A glutamate on one of the target's helices sat where the nanobody's CDR1 and CDR2 loops met, beside a stretch of loop and strand bearing leucine, valine and phenylalanine. The target was the type IV secretion protein Rhs from Enterobacteriaceae, possibly just one domain of it. All structures here were modeled, and every statement about binding is a prediction drawn from them rather than a measurement.

Target sequence: MQGRYITQDPIGLKGGWNFYQYPLNPVSGFDPLGLKVSFQGDESTQKTLKEAYKAVAETKFGHKITEELESSEHEYIFRGLRKGINQTCYDDTEYSFYIDIDNDHSSCVYQGKNKACAMKPTLLSVVLAHEMGHAKGMKDDGTDSMANVDKYENPFRKELGLPARMKY

Starting nanobody: EVQLVESGGGLVQPGGSLRLSCTTSTSDFFILYMGWYRQAPGKQRELVASISRGGNANYADSMKGRFTISRDNARNTVFLEMNNLTTEDTAVYYCNAKGFDDYGGKANYWGQGTQVTVSS

Structure prediction before any mutation:
């Protein structure tokens, strides 16, 4: 249920101003608070995404990134998806990034000198940091698939004391 | 339930100074922005200043140079230092905090307002 859309009384309250710009715009994408970051999903999903976002925001590495998103002219909408989907998509008609997050992601991480990396569950905040890198314009294109990991994910992992991700 | 408690308003002569403060009461509200708005009689509420988590301030153009916003994150407190006050600054000043509630929804809270009166 996307419920009731509530609008100001456009005639009596704003007489003489650029009034016609508001009455016919249902504002289905309007954010009255002006916040550039939001979370979508059921209640537990939104809470989980918010806590992971907060974990990024409260680190030295992550706070700058999150403040840039929060002050951006673009909207950033974080969504929880089922296993196997981490992606960042841009919708230029809504001026919005949609950031889809897999709560069950794994990555191949460093195990020590002369050892092959091993697949380990990825902390959700690490997934968010990686996808925030894509939102800032770092592409995964298959020819340099470690670029976003090196720039946004591994520095965050290092701050958390986590082993580096070795493969895209 | 989030409460915002303002203090520091009052009566001051033109050219004088006041310092407003506002404290939020909860740790579950992830605050992104704190700010001050004001509303003079017969006018719409307008932004005075806002400040991000990292201390980046934004001022309405008419307030630049006279007003300074600052924030103490450890005490969840925002301040507004107002200098060189004129009668045009007479208004109710409202504290504002924006961010995410406990469930990740967008939240916006307002204080009850504090009166600033500039009069000789």
């Amino acid at each position: 249920m996307q419920g009731r859309y509530i609008t100001q009384d456009p005639i009596g309250l704003k007489g003489g101003w650029n009034f016609y710009q508001y009455p016919l715009n249902p504002v289905s994408g309007f954010d009255p608070l002006g916040l550039k970051v939001s979370f979508q999903g059921d209640e537990s999903t939104q809470k989980t995404l918010k806590e992971a976002y907060k974990a990024v925001a409260e680190t030295k590495f992550g706070h700058k990134i999150t403040e840039e998103l929060e002050s951006s002219e673009h909207e950033y909408i974080f969504r929880g998806l089922r296993k196997g989907i981490n992606q960042t998509c841009y919708d230029d008609t809504e001026y919005s990034f949609y950031i889809d997050i897999d709560n069950d992601h794994s990555s191949c991480v460093y195990q020590g000198k002369n050892k092959a990396c091993a697949m380990k569950p990825t902390l959700l905040s690490v997934v968010l940091a990686h996808e925030m890198g894509h939102a800032k314009g770092m592409k995964d294109d298959g020819t340099d698939s470690m670029a976003n990991v090196d720039k946004y994910e591994n520095p965050f992992r290092k701050e958390l004391g986590l082993p580096a991700r070795m493969k895209y | 339930e989030v409460q915002l408690v303002e203090s520091g308003g009052g009566l001051v002569q033109p050219g004088g100074s006041l310092r407003l403060s506002c404290t939020t009461s909860t740790s579950d509200f992830f605050i992104l922005y704190m700010g001050w708005y004001r509303q003079a009689p017969g006018k719409q509420r307008e932004l005075v200043a806002s400040i991000s988590r990292g201390g980046n301030a934004n001022y309405a153009d008419s307030m630049k140079g006279r007003f300074t916003i600052s924030r103490d994150n450890a005490r969840n407190t925002v301040f507004l230092e107002m200098n060189n006050l004129t009668t045009e600054d007479t208004a109710v000043y409202y504290c504002n905090a924006k961010g995410f509630d406990d469930y990740g929804g967008k939240a916006n809270y307002w204080g009850q307002g504090t009166q600033v009166t500039v009069s000789s």

Numbering runs sequentially along each chain and follows no antibody scheme. Each candidate carried one substitution in the nanobody and was compared with the parent, the best design up to that point.

The first candidate changed alanine 107 to valine in CDR3, where the alanine had grazed target Leu33. Predicted affinity decreased. Valine found no steady partner, the pose shifted, and binder Asn108 left Leu33. Binder Lys98 gained a salt bridge to target Asp31, but apparently this did not compensate.

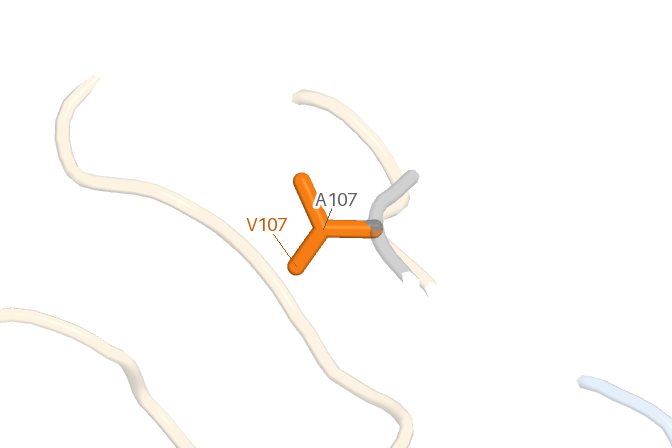
Alanine 107 to valine, with the old side chain in gray and the new in orange; target residues, blue in these close-ups, are too distant to appear here. Dashes in these pictures mark polar contacts in a single prediction; only those that persist from model to model count as bonds in the text.

Next door came lysine 106 to arginine. The lysine had lain along target Leu33, Leu35 and Ser38 and formed a salt bridge with Asp31. The substitution was predicted to be strongly deleterious, and no reliable pose emerged. Since the charge was unchanged, the broad guanidinium group may have fitted poorly where a slender lysine could lie.

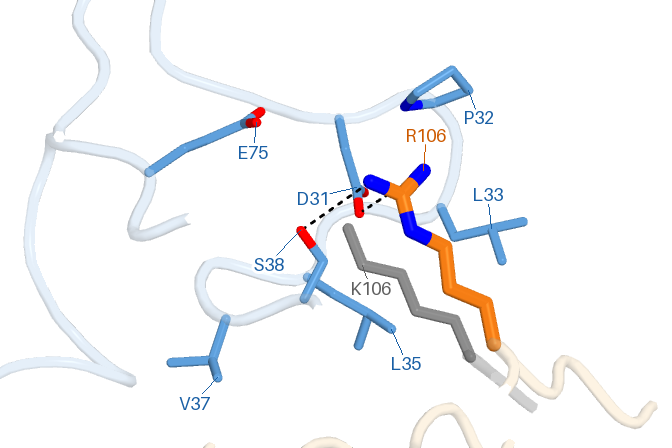
Lysine 106 to arginine, shown with target Asp31, Leu33, Leu35, Ser38 and Glu75.

In CDR1, leucine 32 to isoleucine altered a residue resting against the helical glutamate, target Glu70. Predicted binding was stronger, and this candidate became the parent. In a shifted pose, isoleucine kept Glu70 and also reached target Leu35. Branching nearer the backbone probably placed its nonpolar surface where it could meet both.

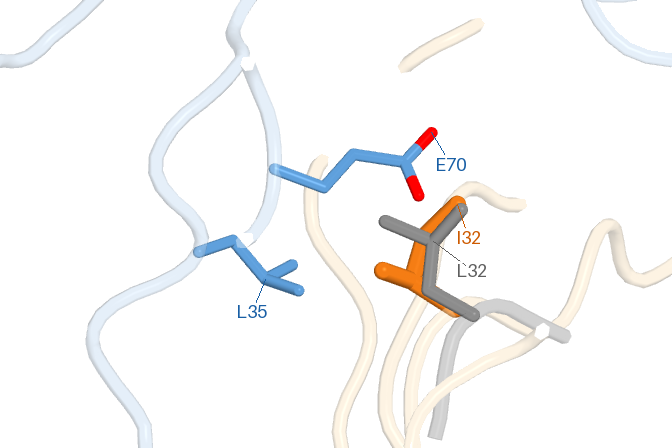
Leucine 32 to isoleucine, with target Leu35 and Glu70.

Glycine 104 to tyrosine put a ring on a CDR3 residue that had only skimmed target Phe39, Gln46, Lys47 and Lys50. Predicted affinity fell sharply. The tyrosine merely brushed Lys50, while binder Phe100 lost target Val37 and binder Tyr103 lost a backbone hydrogen bond with Lys47. The ring seems to have displaced the loop without finding a seat itself.

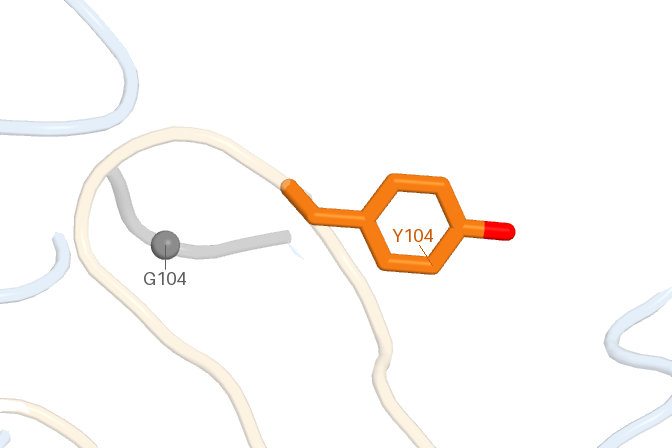
Glycine 104 to tyrosine, with the old binder superposed on the new pose and no target residue near enough to draw.

The same lightly engaged position was then changed from glycine 104 to asparagine. This was predicted to be neutral, so glycine stayed. The new residue's backbone hydrogen-bonded to target Lys50, but the pose moved and binder Asp102 lost its salt bridge to Lys47. Gains and losses apparently balanced.

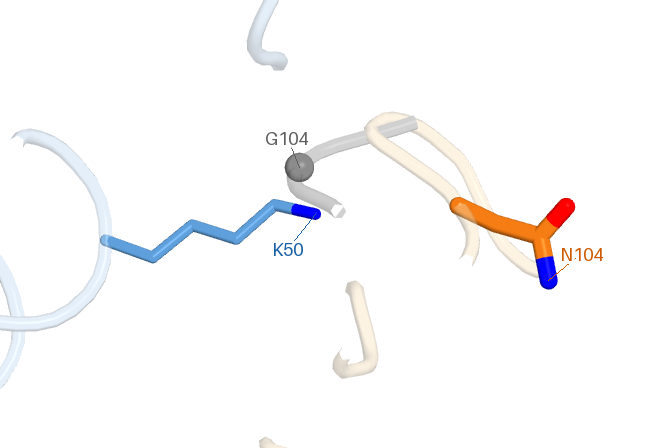
Glycine 104 to asparagine beside target Lys50, with the old binder superposed on the new pose.

Phenylalanine 100 to tyrosine added a hydroxyl to the CDR3 ring that sat against target Leu35, Val37 and Phe39. Predicted affinity increased, making this candidate, with Ile32 and Tyr100, the parent. Tyrosine kept those nonpolar contacts and added hydrogen bonds to Glu70 and the Val37 backbone, probably suiting a greasy patch with a polar edge. As the pose adjusted, binder Arg53 gave up its salt bridge to Glu70, and the backbone of binder Asp28 gained a hydrogen bond to target Lys50.

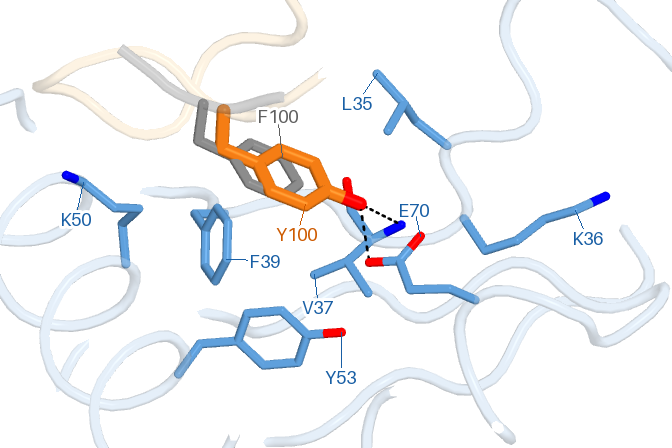
Phenylalanine 100 to tyrosine among target Leu35, Val37, Phe39 and Glu70.

On this parent, glycine 104 to alanine added a methyl where the glycine had faintly touched target Phe39 and Lys50. Predicted binding was weaker. Alanine nestled against Phe39, Gln46 and Lys50, yet the bond from binder Asp28 to Lys50 disappeared. Side chains here seemed to gain contacts only at a cost elsewhere, which asparagine alone had offset, on an earlier parent.

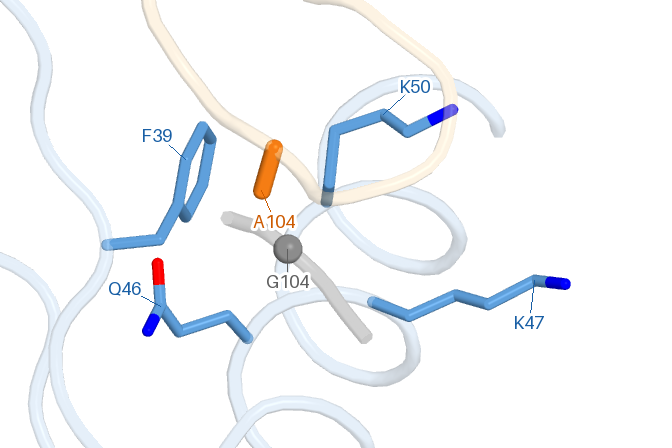
Glycine 104 to alanine, with target Phe39, Gln46, Lys47 and Lys50.

Tyrosine 100 to arginine replaced the ring that joined target Leu35, Val37 and Phe39 to Glu70. Predicted affinity dropped steeply, and the complex could not be modeled with confidence. Arginine could in principle pair with Glu70, but a flexible, charged chain was probably a poor cover for the nonpolar patch.

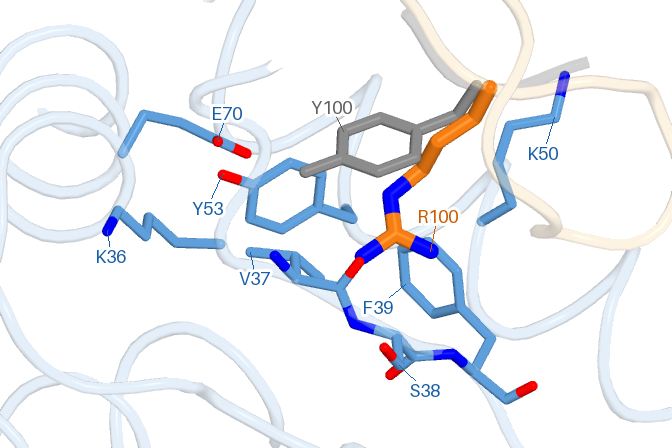
Tyrosine 100 to arginine, superposed on the parent's pose near target Val37, Phe39 and Glu70.

Tyrosine 100 to isoleucine offered that same patch an aliphatic side chain. Predicted binding was much weaker. Isoleucine touched only target Phe39 and Lys50, losing Leu35, Val37 and both hydrogen bonds, although binder Arg53 regained its salt bridge to Glu70. Hydrophobicity alone appeared insufficient without the reach and flat face of a ring.

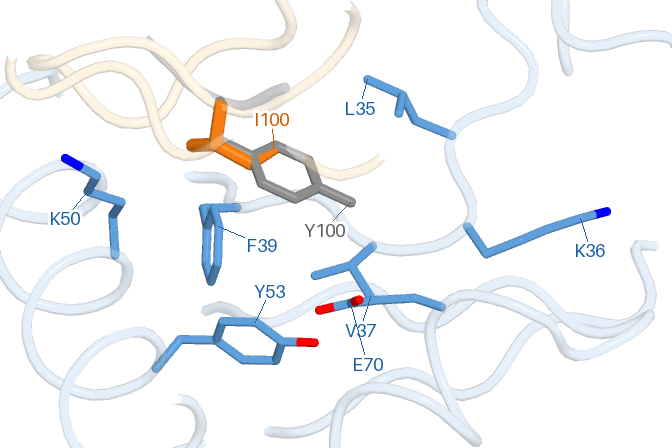
Tyrosine 100 to isoleucine, with target Leu35, Val37, Phe39, Lys50 and Glu70.

In CDR2, glycine 54 to tyrosine changed a residue whose backbone hydrogen-bonded to target Glu67. Predicted affinity was essentially unchanged, and the parent stood. The ring lay across His63, Thr66, Glu67 and Glu70 and hydrogen-bonded to Thr66, but binder Ser52 and Arg53 lost their bonds to Glu67. New packing had apparently been traded for existing polar contacts.

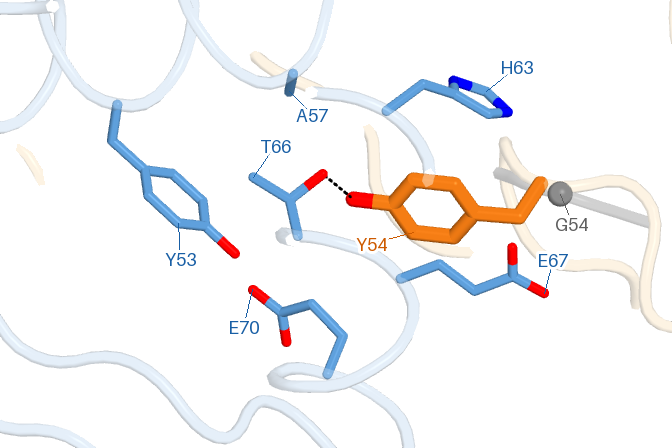
Glycine 54 to tyrosine, with target His63, Thr66, Glu67 and Glu70.

Tyrosine 103 to phenylalanine removed the hydroxyl from a CDR3 ring leaning on target Glu43 and Lys47. The predicted effect was neutral, and tyrosine was retained. Phenylalanine made the same contacts, suggesting that this hydroxyl, unlike the one at position 100, contributed little.

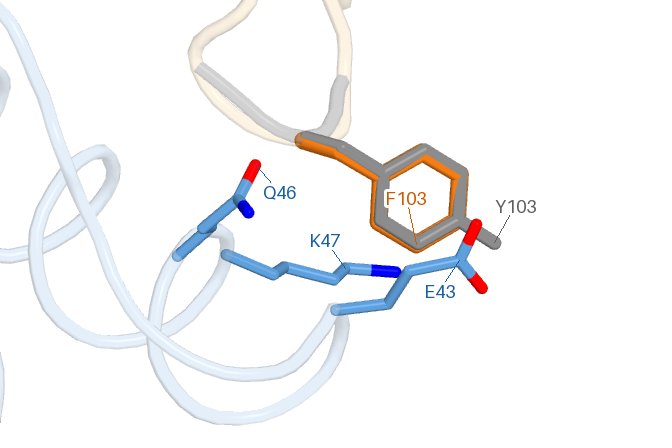
Tyrosine 103 to phenylalanine, with target Glu43, Gln46 and Lys47.

Aspartate 101 to arginine reversed the charge of a residue in glancing contact with target Lys50. It was predicted to be deleterious. In the shifted pose, the backbones of binder residues 101 and 102 bonded to Lys50, while Asp28 let go. Added positive charge may have been unwelcome near a helix bearing Lys47, Lys50 and Lys54, though the contacts showed no direct repulsion.

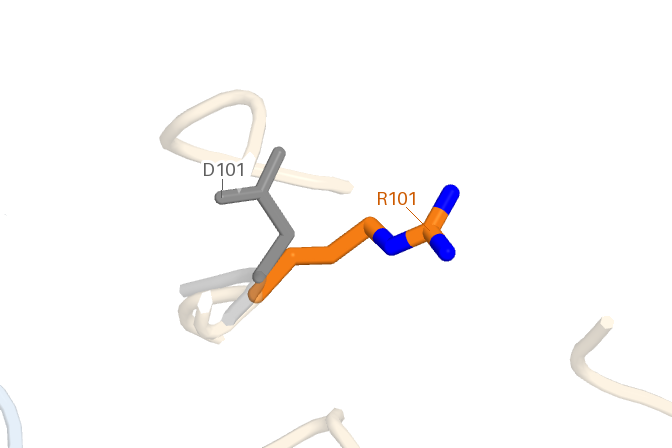
Aspartate 101 to arginine, with no target residue close enough to be shown.

Glycine 99 to alanine enlarged a residue that just reached target Leu35. Predicted affinity declined. Alanine made no firmer contact, the pose moved, and binder Asp28 again lost Lys50. Glycine may have allowed a backbone shape that seated the neighboring Tyr100, but the contacts did not establish this.

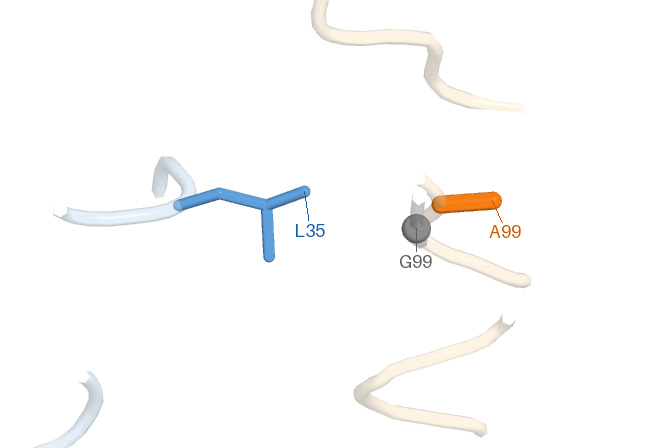
Glycine 99 to alanine near target Leu35, with the old binder superposed on the new pose.

Arginine 53 to serine shortened a CDR2 residue whose backbone hydrogen-bonded to target Glu67. Predicted binding weakened. Serine lost that bond and only grazed His63, although binder Gly54 and Asn56 found new hydrogen bonds. Even without a salt bridge, arginine's charge may have complemented the nearby Glu67 and Glu70.

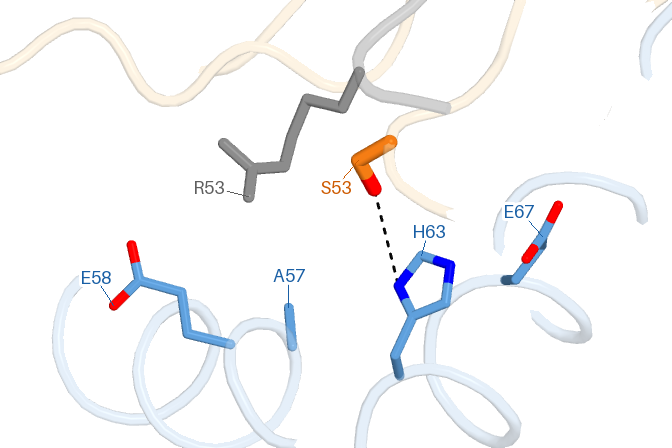
Arginine 53 to serine, with target Ala57, Glu58, His63 and Glu67.

Phenylalanine 30 to aspartate placed an acid in CDR1 where the ring had rested on target Tyr53, Lys54 and Ala57. The predicted loss of affinity was large. Aspartate kept only Lys54, without a salt bridge, and as the pose shifted, binder Asp28, Arg53 and Tyr100 all lost contacts. The ring had probably braced the nanobody against a surface more nonpolar than its lysine suggested.

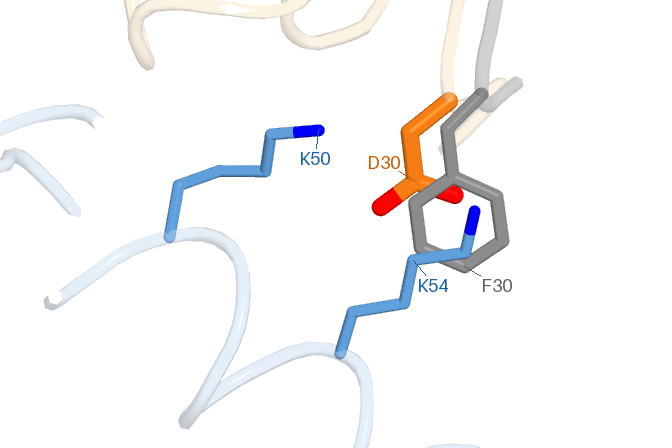
Phenylalanine 30 to aspartate near target Lys50 and Lys54, with the old binder superposed on the new pose.

The best design overall combined leucine 32 to isoleucine with phenylalanine 100 to tyrosine. Its predicted binding was far stronger than that of the starting nanobody, though confidence in the modeled interface was only moderate.

Final nanobody: EVQLVESGGGLVQPGGSLRLSCTTSTSDFFIIYMGWYRQAPGKQRELVASISRGGNANYADSMKGRFTISRDNARNTVFLEMNNLTTEDTAVYYCNAKGYDDYGGKANYWGQGTQVTVSS

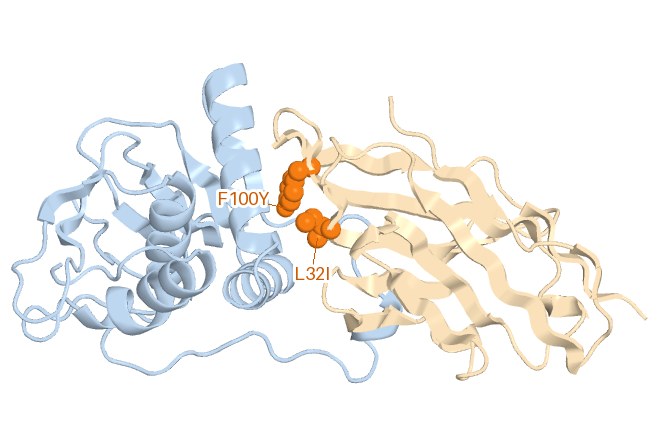
The final complex, with the target in pale blue, the binder in pale orange and the substituted side chains as orange spheres.

The predictions favored a binder with an aromatic ring at position 100 covering target Leu35, Val37 and Phe39, preferably tyrosine, which also bonded to Glu70 and the Val37 backbone. They favored phenylalanine at 30 against Tyr53, Lys54 and Ala57, and isoleucine at 32 between Leu35 and Glu70. Around these, they preferred lysine at 106, which ended up paired with target Glu75, arginine at 53 near Glu67, aspartate at 101, and small residues at 99 and 107. Either tested ring served at 103, position 54 tolerated tyrosine, and nothing bettered glycine at 104. The changes to avoid most were charged residues at 30 or 100, loss of the ring at 100, tyrosine at 104 and arginine at 106.